The target is a putative pre-16S rRNA nuclease from the Patescibacteria group.

Target sequence: MNILGIDYGTKNIGLAINNDTEIAFPFRSISAGENAVEEIKDVCDEEMIDEIVLGMPTKMNRSQGTLAEEIKEFAEKLKEEINLPLEFEDELLSSEMTKKMMEDYSGKYDKDAVEAAVILQTFLDKNV

Starting minibinder sequence: SPRERRMIDRLISGIIMYMDALSPENREELMAELREILESGEDVVERLKELLNRVVRALRAEAAQ

The predicted pose of the binder on its target:
């Protein structure tokens, strides 16, 4: 199963993929503009994505309330245009894999793509 | 193809990165298998995916102890 992880931001969107494995990889960072949904659709087609996982901040993060609403709106656009199953990931886990990602990928890959990989890895770890 | 090459490089990098977190016993065996896959050149993509999943399962098993 090919899964796309997404870290939404108001300026930049991080993308991660698993390549049909139990591990997430940082893939790409794109601009959060009017073309973002189309770019993600192209990635889904090229990488044969079966499912989308979208990060959702928790309510306990005091700066995240408006962002959560933007993420919900973005999710609706994705569902309309891409027609793939979409799930939210709202509780990040610390695992050996996510720790190693943060240690080894940070500074080497785009920050948004690494955060997308952590989101996707959390989903993969919960659904093993 | 260029896309397949990028996937192969990604898979190899992931295998190496996560093997570094394993015990030496598990790492040696899995590293030997990685070498054999690359030397043979047969079914490289599918064998690398399978090897990566084994590395990850080994890491999960060690963490559970």

Every structure and outcome here is a computed prediction, and none has been tested by experiment.

## Mutant 1: L59Q

Binder Leu59, on helix 3, rests against target Glu96 and Met97. Is L59Q a predicted gain, a loss or a wash?

A large loss. Gln59 only grazes Met97, and binder Met17 and Tyr18 lose contact with target Lys100, although binder Arg10 picks up target Phe27. A polar amide probably suits the greasy methionine less well than leucine does.

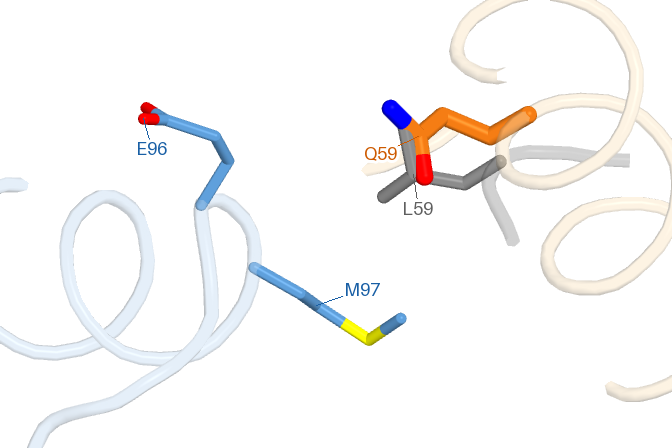
L59Q beside target Glu96 and Met97, with the old side chain gray, the new one orange and target residues blue. Throughout, dashed lines are the polar contacts of just the one model drawn; some don't hold up in repeat predictions, and the text doesn't count them.

## Mutant 2: R60N

Binder Arg60, on helix 3, forms salt bridges with target Glu22 and Asp125 and lies against Met97 and Val128. Is R60N expected to improve binding, or is it a liability?

It is a serious predicted liability, and the binder cannot be placed reliably on the target. Asparagine presumably lacks the reach and charge to engage both acids.

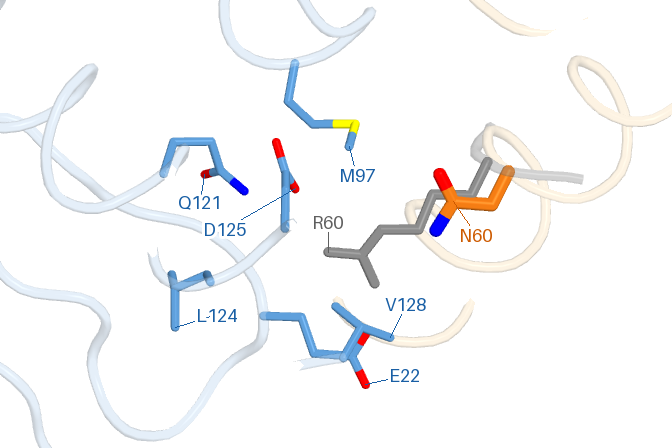
R60N overlaid on the baseline pose, near target Glu22, Met97, Asp125 and Val128.

## Mutant 3: R57N

Binder Arg57, on helix 3, makes a salt bridge with target Glu22. Put plainly, does R57N help or harm predicted binding?

It harms it greatly. No dependable arrangement of the complex emerges, so new contacts cannot be read. Removing a positive partner for Glu22 is a plausible cause.

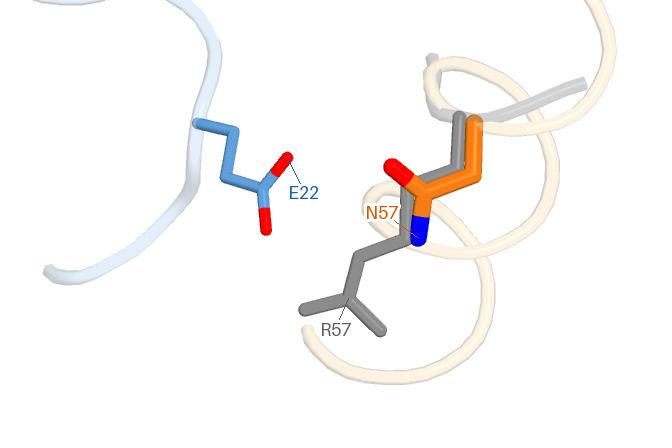
R57N overlaid on the baseline pose, near target Glu22.

## Mutant 4: G14F

Binder Gly14, on helix 1, just brushes target Phe25. Would G14F be predicted to bind better or worse than the baseline?

Far worse, with the binder's position left uncertain. Glycine may let the helix approach the target closely, leaving no room for an aromatic ring.

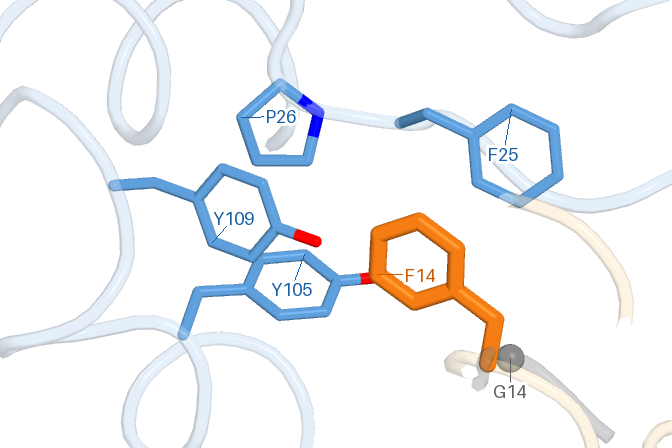
G14F with target Phe25, Pro26, Tyr105 and Tyr109.

## Mutant 5: R3K

Binder Arg3, on helix 1, hydrogen-bonds to the backbone of target Glu46 and lies along Glu47, forming a salt bridge with it. Does R3K hurt or help modelled binding?

It hurts badly. Lys3 makes only faint contact with the two glutamates. Since the charge is kept, the likely difference is arginine's longer reach and its broad, hydrogen-bonding guanidinium group.

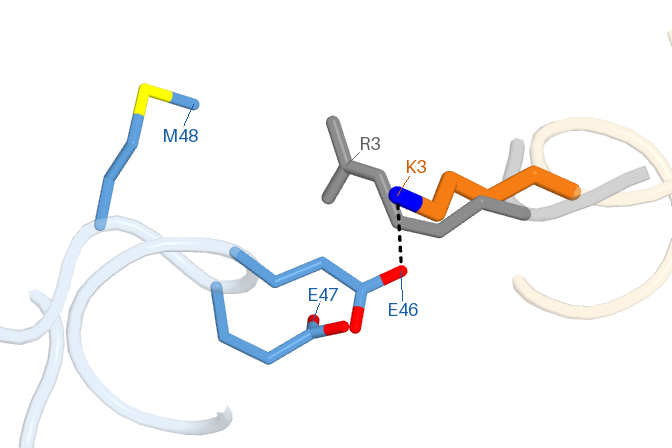
R3K with target Glu46, Glu47 and Met48.

## Mutant 6: R10Q

Binder Arg10, on helix 1, hydrogen-bonds to target Asn19 and leans on Phe25. Does R10Q come out as a computed gain, a loss or a wash?

A gain, and R10Q joins the baseline. Gln10 keeps both contacts and adds a hydrogen bond to the backbone of target Pro26. Binder Arg6 now meets target Phe27 and forms a salt bridge with Glu47. The smaller, neutral amide may fit better along this target strand while making room for Arg6.

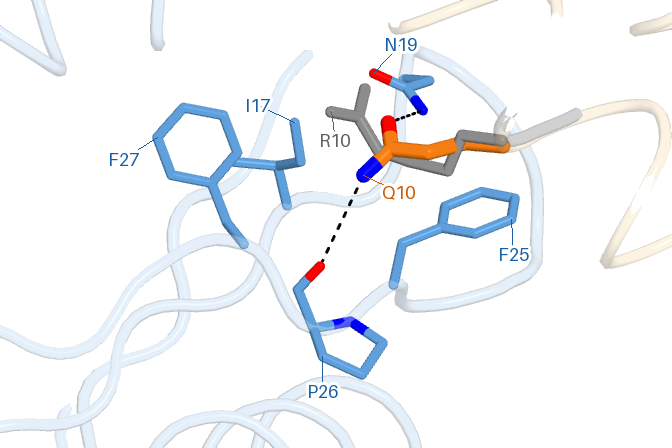
R10Q with target Ile17, Asn19, Phe25, Pro26 and Phe27.

## Mutant 7: A21V

Binder Ala21, on helix 1, touches target Lys100. Does A21V improve predicted binding, or is it a liability?

It is a major liability. Val21 reaches target Asp104 as well as Lys100, but the salt bridge from binder Asp20 to Lys100 disappears. Binder Gln10 also loses its bond to target Pro26, and binder Leu11 its contact with target Phe25. The branched side chain may nudge the whole helix out of place.

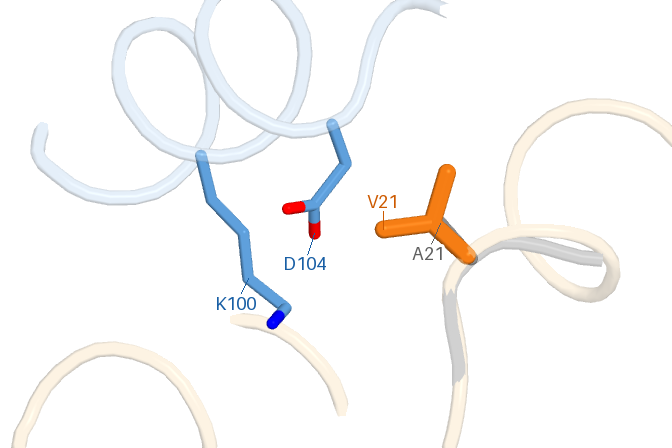
A21V near target Lys100 and Asp104, with the baseline binder overlaid on the new pose.

## Mutant 8: A63F

Binder Ala63, near the end of helix 3, sits against target Glu96. In plain terms, is A63F predicted to help or harm binding?

To harm it severely, leaving no trustworthy placement of the binder. A large nonpolar ring probably fits poorly so close to a charged glutamate.

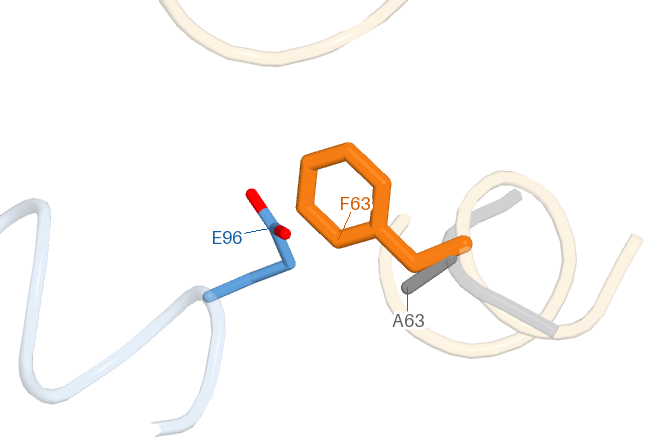
A63F overlaid on the baseline pose, near target Glu96.

## Mutant 9: R57K

Binder Arg57 pairs with target Glu22, and R57K keeps its positive charge. Is this mutant expected to bind better or worse than the baseline?

Much worse. Lys57 finds no stable target contact, and binder Asn53 stops resting against Glu22. Together with R57N, this suggests that the site depends on arginine's length and shape, and that charge alone is insufficient.

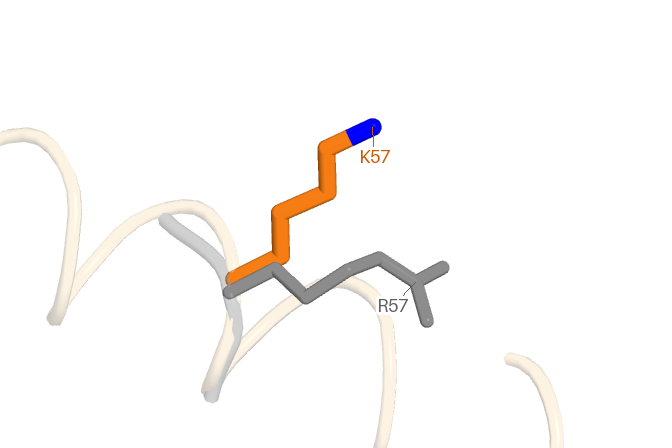
R57K with the baseline binder overlaid on the new pose and no target residue near enough to draw.

## Mutant 10: R60F

Binder Arg60 spans target Glu22 and Asp125 while touching Met97 and Val128. Does R60F hurt or help computed binding?

It hurts a great deal, and the complex has no reliable geometry. Phenylalanine could in principle suit the nonpolar neighbors, but like asparagine it cannot form salt bridges, which appear to be central here.

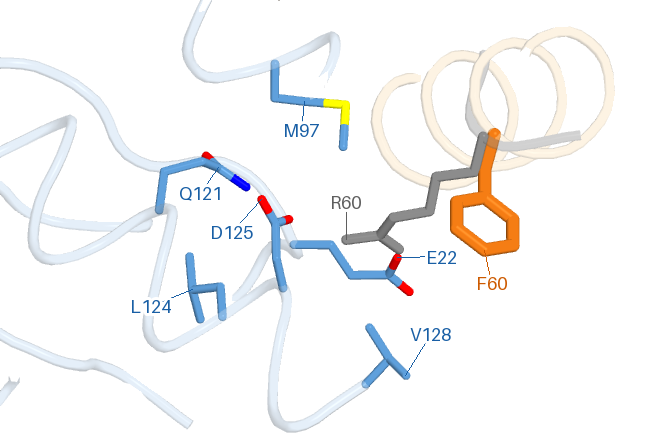
R60F overlaid on the baseline pose, near target Glu22, Met97, Asp125 and Val128.

## Mutant 11: K49Y

In the baseline, binder Lys49 on helix 3 lies against target loop residues Asp20 and Thr21, forming a salt bridge with the aspartate. Is K49Y a gain, a loss or a wash in the prediction?

A heavy loss, with no clear docking position. Tyrosine removes the charge pairing and may also be too bulky beside this loop.

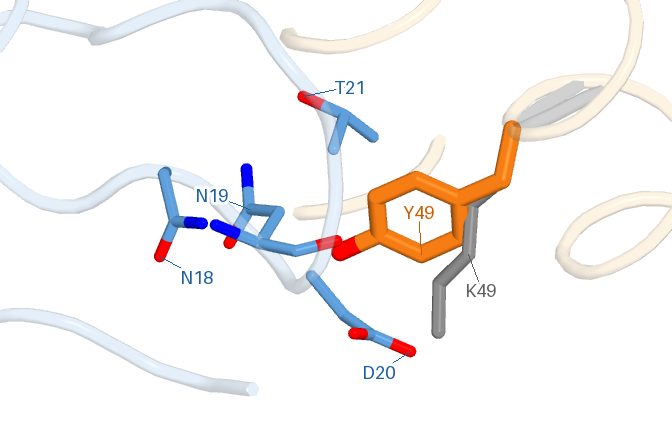
K49Y overlaid on the baseline pose, near target Asn18, Asn19, Asp20 and Thr21.

## Mutant 12: V56I

Binder Val56, on helix 3, nestles against target Ile23 and Met97. Does V56I improve modelled binding, or is it a liability?

It is a large liability. Ile56 touches the same residues, so the contacts do not explain the result. One possibility is that the extra carbon crowds an already tight spot.

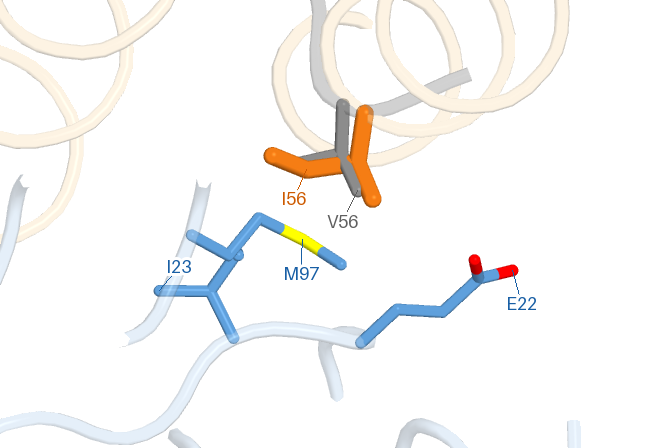
V56I with target Glu22, Ile23 and Met97.

## Mutant 13: R3H

Binder Arg3 holds both the backbone of target Glu46 and the side chain of Glu47. Simply put, does R3H help or harm predicted binding?

It harms it sharply. His3 hydrogen-bonds to Glu47, but the salt bridge and backbone bond are gone. Shorter and mostly uncharged, histidine seems no more able than lysine to engage both glutamates.

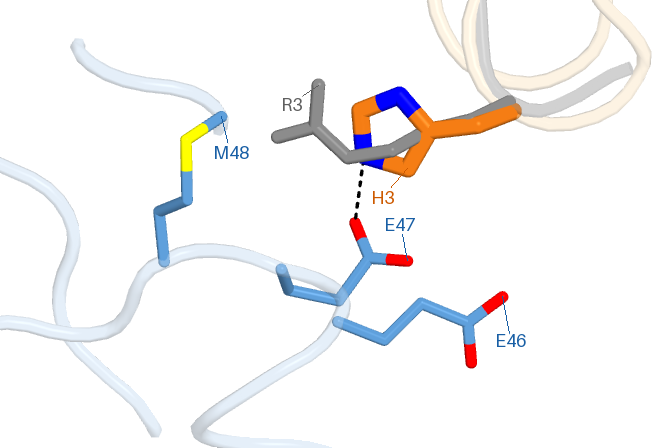
R3H with target Glu46, Glu47 and Met48.

## Mutant 14: L52F

Binder Leu52, on helix 3, fits against target Thr21, Ile23 and Phe25. Would L52F be predicted to bind better or worse than the baseline?

Far worse, and where the binder sits becomes unclear. Both side chains are hydrophobic, so the likely problem is shape: a wide, rigid ring may not fit where leucine does.

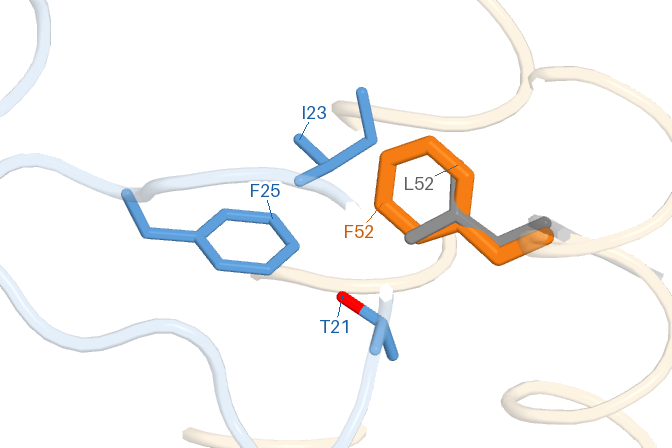
L52F with target Thr21, Ile23 and Phe25.

## Mutant 15: G14V

Binder Gly14 has only glancing contact with target Phe25. Is G14V expected to hurt or help binding?

To hurt it greatly, again with no convincing placement. Valine is smaller than phenylalanine yet fares badly too, suggesting that there is very little space at this position.

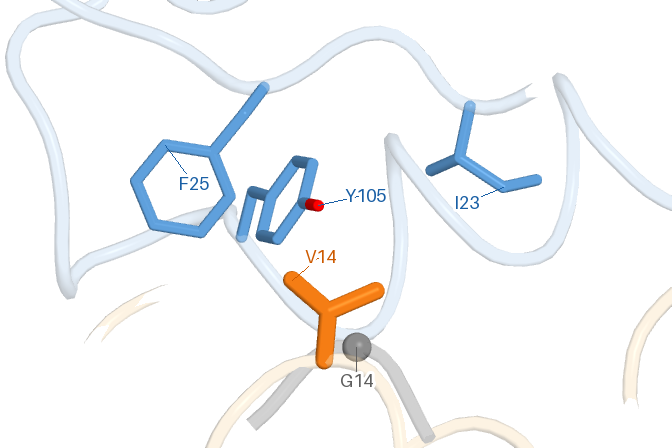
G14V with target Ile23, Phe25 and Tyr105.

## Mutant 16: V56A

Binder Val56 contacts target Ile23 and Met97. Is V56A a predicted gain, a loss or a wash?

A gain, so the baseline becomes R10Q+V56A. Ala56 keeps Ile23 and gives up Met97, so added contacts cannot be the explanation. Given V56I, a smaller side chain may let the helix settle more comfortably. Alanine also favors helices more than valine or isoleucine does.

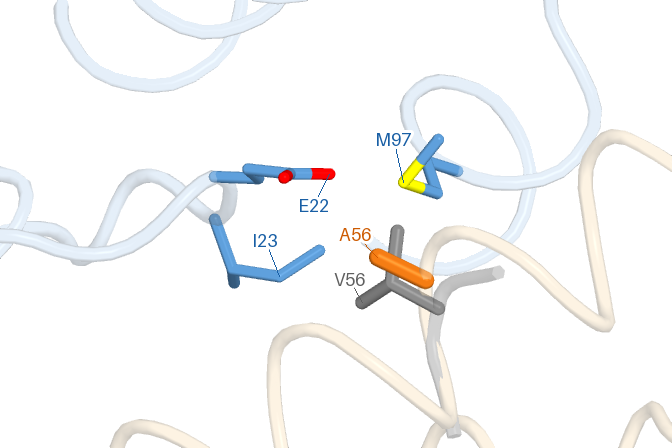
V56A with target Glu22, Ile23 and Met97.

## Mutant 17: N53D

Binder Asn53, on helix 3, touches target Thr21 and Glu22 and hydrogen-bonds to the Glu22 backbone. Does N53D improve predicted binding, or is it a liability?

Neither; it is about neutral, and the baseline keeps Asn53. Asp53 preserves those contacts while placing a negative charge near Glu22. Its similar shape may be enough to make any repulsion tolerable.

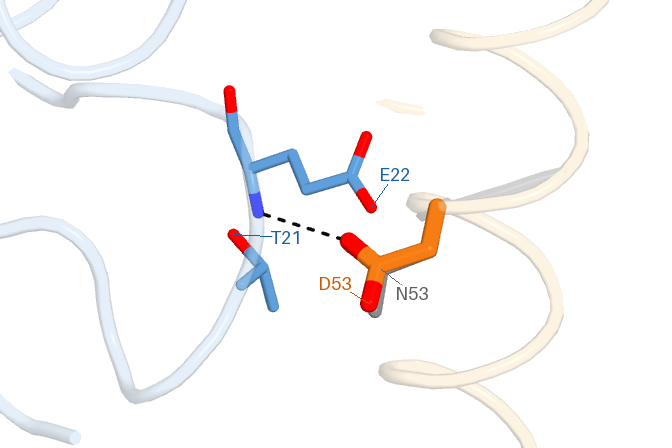
N53D with target Thr21 and Glu22.

## Mutant 18: Y18A

Binder Tyr18, on helix 1, lies across target Ile23, Met97 and Lys100. Plainly, does Y18A help or harm modelled binding?

It harms it badly. Ala18 scarcely reaches Met97. Binder Met17, Asp20 and Arg57 gain contacts, but binder Arg3 loses its bond to target Glu46, and binder Lys49 its salt bridge to target Asp20. Removing the ring probably leaves a gap that these shifts cannot make up for.

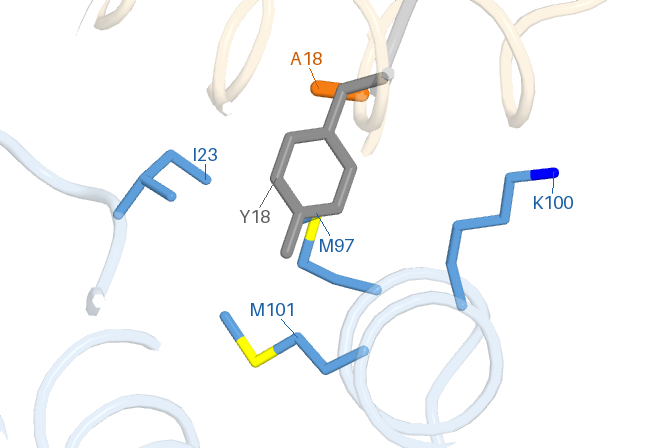
Y18A with target Ile23, Met97, Lys100 and Met101.

## Mutant 19: V45I

Binder Val45, on helix 3, has no consistent contact with the target. Is V45I expected to bind better or worse than the baseline?

Neither; it is about the same, and Val45 stays. Ile45 does not engage the target either, which is probably why this conservative edit matters little.

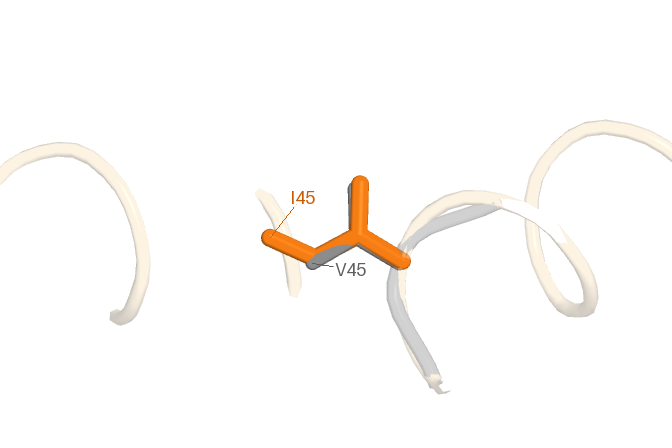
V45I, with no target residue near enough to draw.

## The resulting design

The best design is R10Q+V56A, predicted to bind far better than the starting minibinder and with a confidently modelled interface.

Final sequence: SPRERRMIDQLISGIIMYMDALSPENREELMAELREILESGEDVVERLKELLNRVARALRAEAAQ

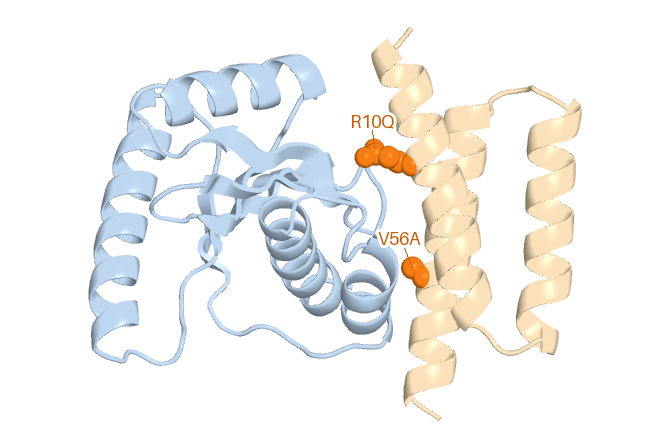
The whole final complex, with the target pale blue, the binder pale orange and the R10Q+V56A side chains as orange spheres.

## What this target wants

The predictions favor a closely fitted nonpolar center, with binder helices 1 and 3 covering target Ile23, Phe25 and Met97. On the binder, this means a large ring at Tyr18, leucines at 11 and 52, and very small residues at Gly14 and Ala56. Binder Leu59 extends the surface to target Glu96, and binder Met17 to target Lys100, Asp104 and Tyr105.

Around that center, they favor positive side chains facing the target's acids: binder Arg3 and Arg6 with Glu47, Lys49 with Asp20, Arg57 with Glu22, and Arg60 with Glu22 and Asp125. Binder Asp20 supplies the reverse pairing with target Lys100. At binder position 10, glutamine is preferred to arginine beside target Asn19 and Phe25, although its bond to Pro26 does not appear in the final complex. Binder position 53 accepts asparagine or aspartate, and position 45 valine or isoleucine.

The predictions argue against adding bulk at binder positions 14, 21, 52, 56 and 63, trimming Tyr18 to alanine, or putting glutamine at 59. They also disfavor removing the charge at 3, 49, 57 or 60, and at positions 3 and 57 even lysine is a poor substitute for arginine.